An arginine sat at one end of this site, beside a pair of cysteines, and from there the surface ran along a strand rich in isoleucine. The target was a spore coat U domain-containing protein from Gammaproteobacteria, possibly just one domain of it.

Here is its sequence: MNGKRFVVLLSMFTGFLYGEQAQDVSEISIQIAQGCVLDNGSGGHAFGTINFGEHSNLLNGVNAISSIGNGSIGFRCSPNLSFRVELGNGQNATGSNRQLLNSTTNQLIPYQLFQDAARSLVWDSNNAVTGTANGKQKWLTIYGAISPQASTPSAGQYRDSVEVLLVF

And here is the starting design, a minibinder of 64 residues: DDDDEPYYPRFEVPYIDENNGGAFHIAYVNMKLKRKPKTEEEWDKVKEKAKEFLKKELGIDVDL

Computed backbone of the complex, before any changes:
């Protein structure tokens, strides 16, 4: 009777493996809460630019209106949550008075942003858009105006940047 | 190592509940760890546990 014998070299390794216990999660829980997020429709926070267009003079002023992707403010809040949307005064303001800057000439053109199409309700940190959320995406339109200017500004590009603040 | 004190990370996870009319909410995942993770690999394991928990409890797939 021929039995096969396998000689296995038994490496006597007596290791204790205690190190990985320090990484284990011992407790985990979840809490659901109300809140808001700014959302440009693609999960981002950039809302684009309101364009007043090109003009040879400003004698009659200029109006502009935001649109989705071109300055309109998008956000979501939990249902029944009160919200407040503020706009900053921009990078070139004198007090609360907004101004567009030509960075080449340092000339300024005053302008304003409004909550309504009639342009009767200024939109700033003190005069915010408020409401109660329904849990869905919401879009707010910004109404811009450059009042009539007696003097023609130097040719060039006039710009400003305005912060959006969602409070809840 | 004297870093054996418990550590309590929290993940803030905005999400949309597609099964309940698309309502927006924020989930906070609170965890208790035996100690603060020291390496990116250790943090990745913690995040995988949190993702697994979010999938189980809310049915969502998120990047943490």
């Amino acid at each position: 009777m021929n039995g096969k014998r396998f000689v296995v070299l038994l490496s006597m390794f007596t290791g204790f493996l205690y190190g990985e216990q320090a990484q284990d999660v011992s407790e985990i829980s979840i809490q659901i809460a109300q809140g808001c997020v700014l959302d440009n429709g693609s999960g981002g926070h950039a809302f684009g630019t309101i364009n007043f267009g090109e003009h040879s003079n400003l004698l009659n002023g200029v109006n502009a209106i935001s649109s989705i992707g071109n300055g309109s403010i998008g956000f979501r809040c939990s249902p029944n949550l009160s919200f407040r949307v503020e706009l900053g005064n921009g990078q070139n303001a004198t007090g609360s008075n907004r101004q567009l800057l030509n960075s080449t000439t340092n000339q300024l053109i005053p302008y304003q942003l409004f909550q309504d199409a009639a342009r009767s309700l200024v939109w700033d940190s003190n005069n915010a858009v408020t409401g109660t959320a329904n849990g869905k995406q919401k879009w707010l339109t910004i109404y811009g105006a450059i009042s009539p200017q007696a003097s023609t500004p130097s040719a060039g590009q006039y710009r400003d940047s305005v912060e959006v603040l969602l409070v809840f | 190592d004297d870093d054996d004190e418990p550590y309590y990370p929290r993940f803030e996870v905005p999400y949309i509940d597609e099964n309940n009319g698309g309502a927006f909410h924020i989930a906070y995942v609170n965890m208790k760890l035996k100690r603060k993770p020291k390496t990116e690999e250790e943090w990745d394991k913690v995040k995988e546990k949190a993702k697994e928990f979010l999938k189980k409890e809310l049915g969502i797939d998120v990047d943490l």

Every structure was predicted, and every effect came from comparing computed interfaces, so nothing here was measured. In the model, the binder's second strand paired backbone to backbone with the target from S26 to A33, while its first helix lay against the same stretch. Each variant was made from the best design so far, which I'll call the reference, and compared with it.

We began on the helix with L58K, at a leucine that touched the target's I30 and I32. The mutation was predicted to be harmless. Lysine still reached both isoleucines, probably through the hydrocarbon part of its side chain, although the binder's A27 and V29 lost touch with I30. A tie like this left the reference unchanged.

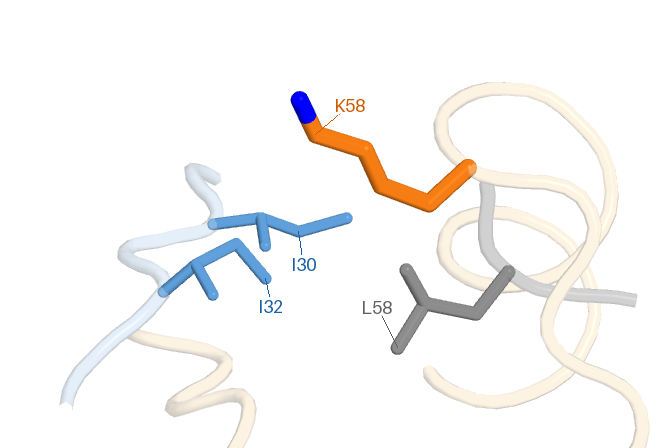
L58K is shown beside target I30 and I32, with the old side chain gray, the new one orange and target residues blue. Dashes in these pictures mark polar contacts in a single prediction; the text goes by what most predictions agree on, which may be fewer bonds.

P9V changed a loop proline that had no lasting contact with the target. Computed binding stayed about level. Valine found no steady partner either, which suggested that this position lay outside the interface.

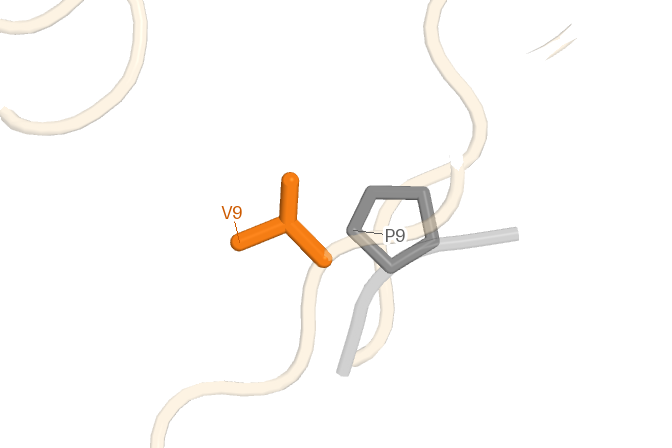
P9V is shown with no target residue near enough to draw.

On the pairing strand, K32Y replaced a lysine that formed backbone hydrogen bonds with target S26 and E27 and leaned on E27. The calculation had no real preference. Tyrosine rested against both residues and kept the pairing, presumably because those bonds came from the main chain.

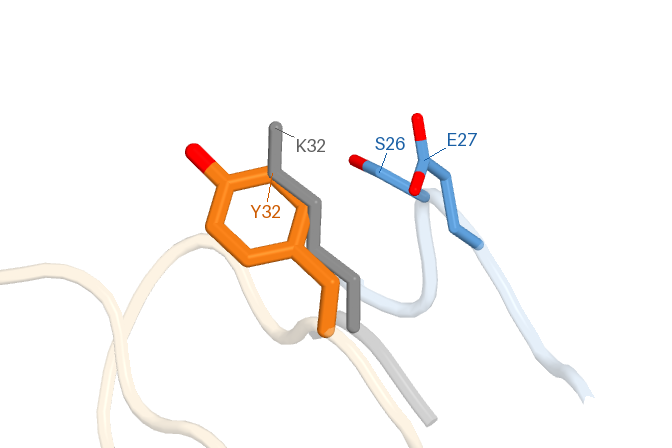
K32Y appears with target S26 and E27.

Next door, M31W exchanged a methionine that nestled against target V25 and I28. Predicted affinity decreased sharply, and the model could no longer place the binder reliably. That left no contacts to read, but a rigid, bulky indole may not have fitted where a flexible chain had.

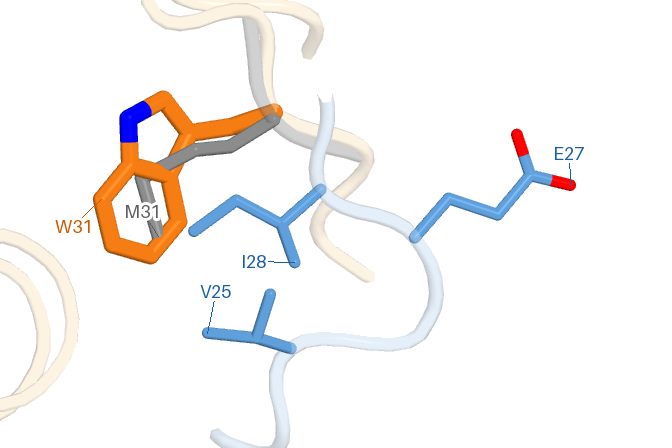
M31W is overlaid on the reference pose, near target V25, E27 and I28.

Back on the helix, L54F altered a leucine that only grazed target I30. This was predicted to neither boost nor diminish binding. The ring did settle against I30, as did binder E57, while binder A27 lost that contact. Binder F24 and Y28 also gained packing, against target G135 and Q31 respectively, so added contacts alone did not ensure a gain.

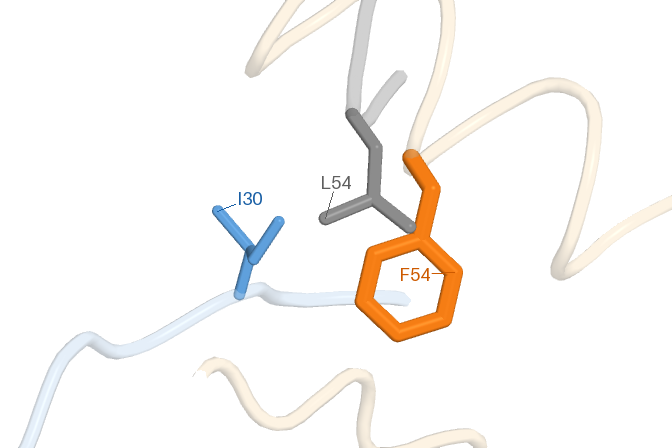
L54F is drawn next to target I30.

With K32L we returned to the lysine paired with target S26 and E27. Predicted affinity hardly moved. Like tyrosine, leucine preserved the pairing and touched both residues, so a positive charge seemed unnecessary here, even beside a glutamate.

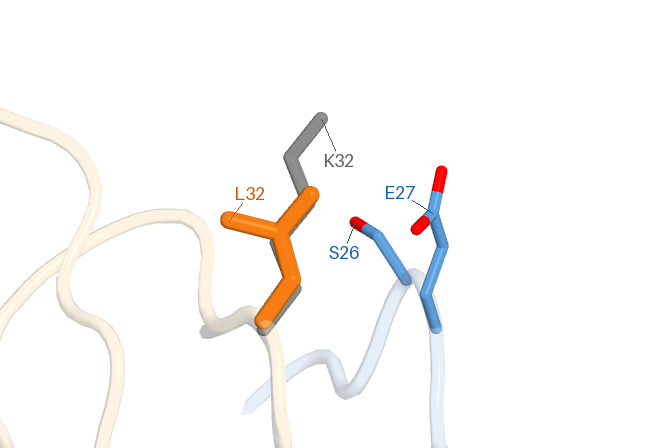
K32L is seen alongside target S26 and E27.

F24I took us to the other end of the strand. There the binder's phenylalanine lay among target G35, C36, V37, R76 and C77, and its backbone hydrogen-bonded to S78 and G135. The calculation disfavored the mutation and gave no dependable bound arrangement. Isoleucine is hydrophobic too, but its shorter, branched shape probably could not stand in for a flat ring.

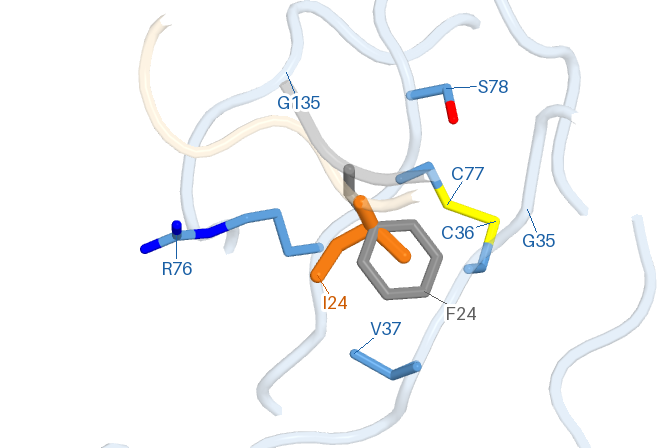
F24I is shown among target G35, C36, V37, R76, C77, S78 and G135.

F24W put a larger aromatic in place of that same phenylalanine, beside the target's cysteines and R76. Computed binding went down steeply, and the binder's position became uncertain. Aromatic character was apparently not enough, and the double ring may have been too big for the space.

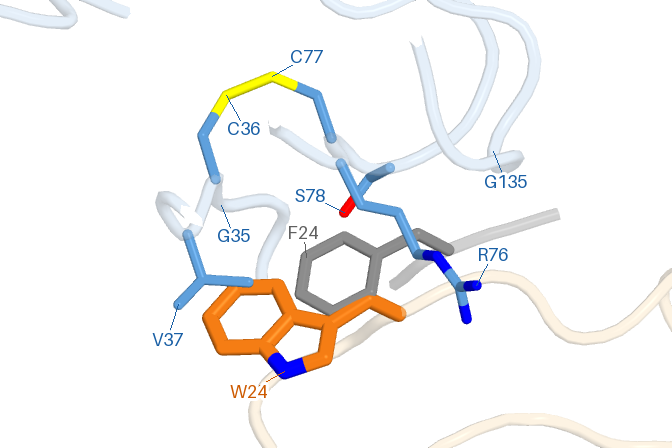
F24W is drawn with target residues including C36, V37, R76 and C77.

F24N offered those target residues a small polar amide instead of the phenyl ring. It was predicted to be very harmful, again with no trustworthy complex. Asparagine likely gave up most of the nonpolar packing. Taken together, these substitutions pointed to a spot that suited phenylalanine in both size and chemistry.

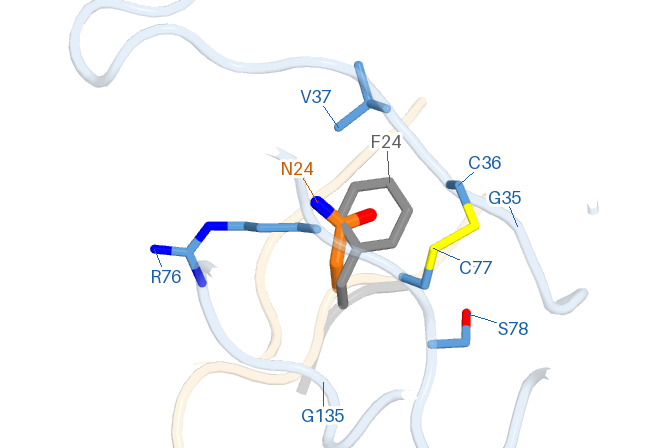
F24N is laid onto the reference pose, with target residues including C36, V37, R76 and C77.

In the loop after the strand, K34F replaced a lysine resting on target D24. Predicted affinity was essentially unchanged. Phenylalanine only brushed the aspartate, so neither that contact nor the lysine's charge appeared to contribute much.

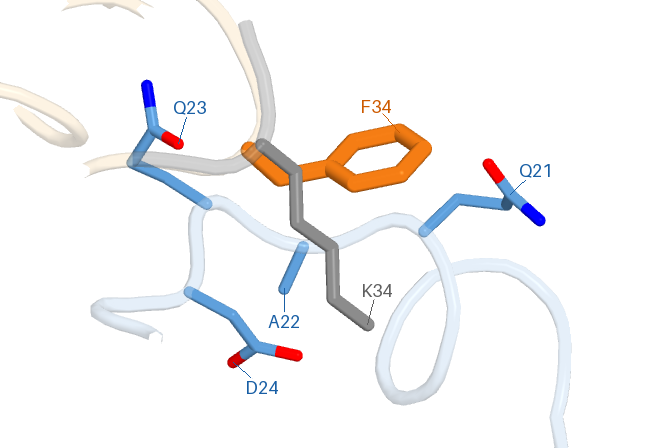
K34F appears near target Q21, A22, Q23 and D24.

F53A removed a ring from the helix, where it had covered target I28, S29 and I30. The calculation treated this as harmless. Alanine touched only I28, and target I30 also lost binder A27 and L58 while gaining E57. Perhaps the paired strand held the complex well enough without the ring.

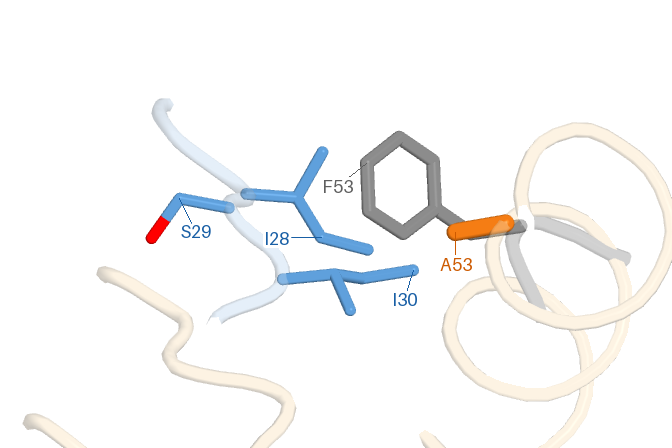
F53A is shown facing target I28, S29 and I30.

F53R swapped the same ring, over target I28 through I30, for a long, charged side chain. Computed binding held roughly steady. Arginine lay along I28 and I30 and hydrogen-bonded to the backbone of I28. Binder L54 and E57 took over from A27 and L58 at I30, and binder V29 lost I28. This face of the helix seemed able to rearrange at little cost.

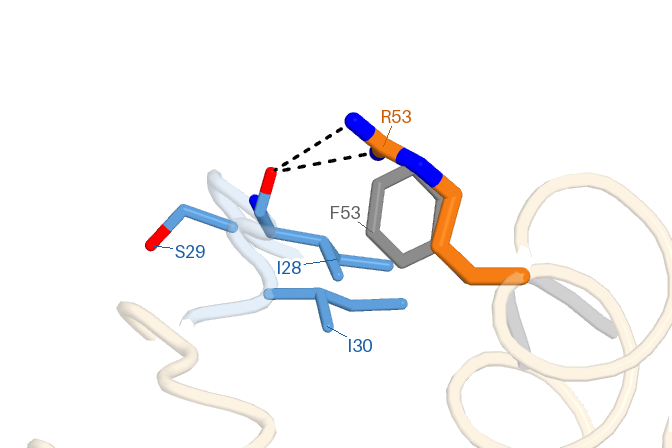
F53R is drawn beside target I28, S29 and I30.

In the middle of the pairing strand, V29N changed a valine that sat against target I28 and I30. It was predicted to diminish binding greatly, and no convincing placement emerged. Valine favors strands and suits greasy neighbors, whereas asparagine does neither well, so either property could have been responsible.

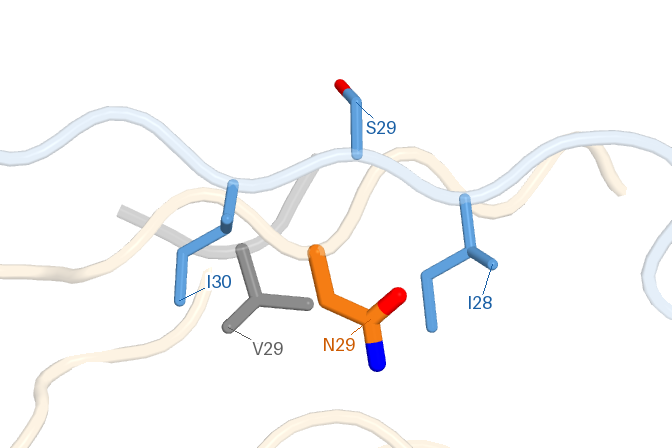
V29N is superimposed on the reference pose, by target I28, S29 and I30.

I16D, still made from the starting design, replaced an isoleucine on the first strand that touched target R76, the arginine I opened with. Predicted affinity increased, and this variant became the reference. Aspartate formed a salt bridge with R76, and matching that charge was the likely benefit. Elsewhere, binder Y28 gained packing on target Q31, while binder F24 slipped off target G35 and C36.

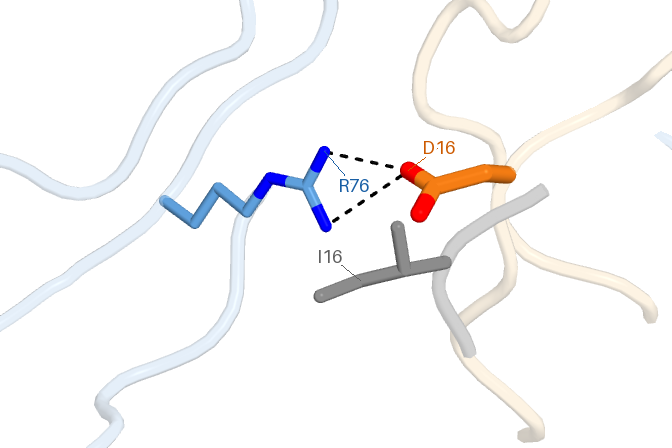
I16D is shown with target R76.

On that background, K49I changed a helix lysine lying against target V25. The mutation was neither favored nor disfavored, and it was not kept. Isoleucine maintained the contact, and binder K34 gained a backbone hydrogen bond to target D24. The lysine's hydrocarbon stem may already have supplied what V25 needed.

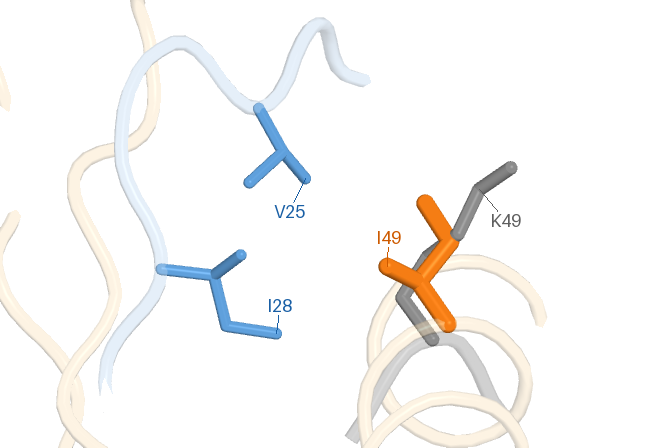
K49I appears beside target V25 and I28.

H25Y altered a histidine on the pairing strand that, in the reference, touched target I32, A33 and Q34. Computed binding went up substantially, and the mutation was carried forward. Tyrosine kept I32 and Q34, gave up A33 and reached target S78 and P79. Binder F24 regained target G35 and C36 and a backbone bond to G135, though some packing was lost, including binder P14 on target V37 and binder Y28 on target Q31. The longer side chain plausibly helped by bridging separate segments of the target and settling its neighbor.

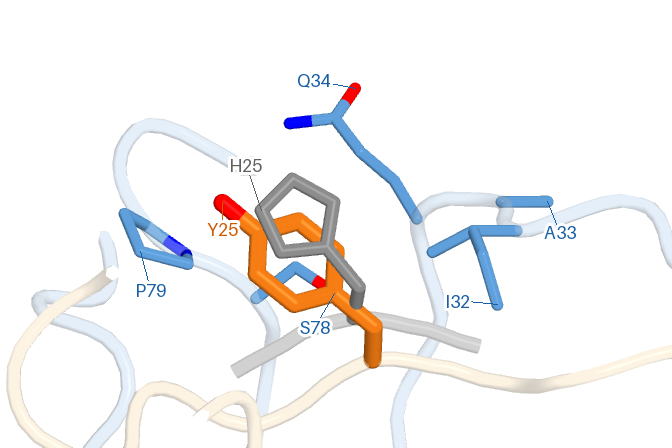
H25Y is shown among target I32, A33, Q34, S78 and P79.

So the best design overall was I16D+H25Y. The calculation strongly favored it over the start, and its interface was modelled with confidence.

Here is its sequence: DDDDEPYYPRFEVPYDDENNGGAFYIAYVNMKLKRKPKTEEEWDKVKEKAKEFLKKELGIDVDL

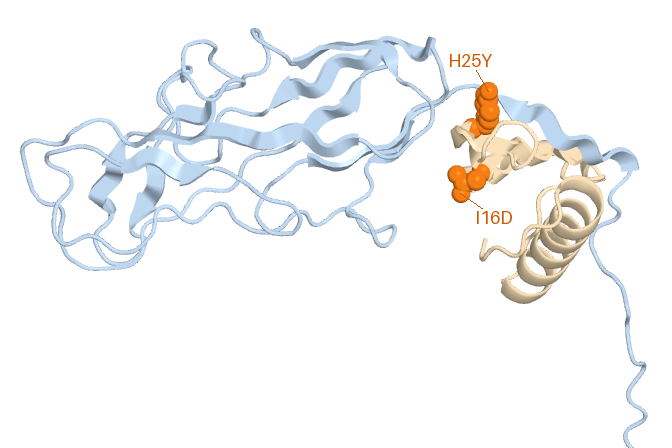
The final complex is shown with the target pale blue, the binder pale orange and the I16D+H25Y side chains as orange spheres.

What, then, did this target want from a binder? The predictions favored a strand whose backbone, at positions 26, 28, 30 and 32, paired with the target from S26 to A33. Along it they preferred nonpolar side chains of moderate size, V29 and M31, facing the target's I28 and its hydrophobic neighbors. At the arginine end, they favored phenylalanine at binder position 24 against the cysteines, tyrosine at 25 reaching target S78 and P79, and aspartate at 16 opposite target R76.

Binder positions 9, 32, 34, 49, 53, 54 and 58 tolerated the mutations tried, but making any of them more hydrophobic, where that was tested, brought no predicted gain. The changes to avoid were a polar asparagine at 29, a bulky tryptophan at 31, and trading F24 for something branched, larger or polar.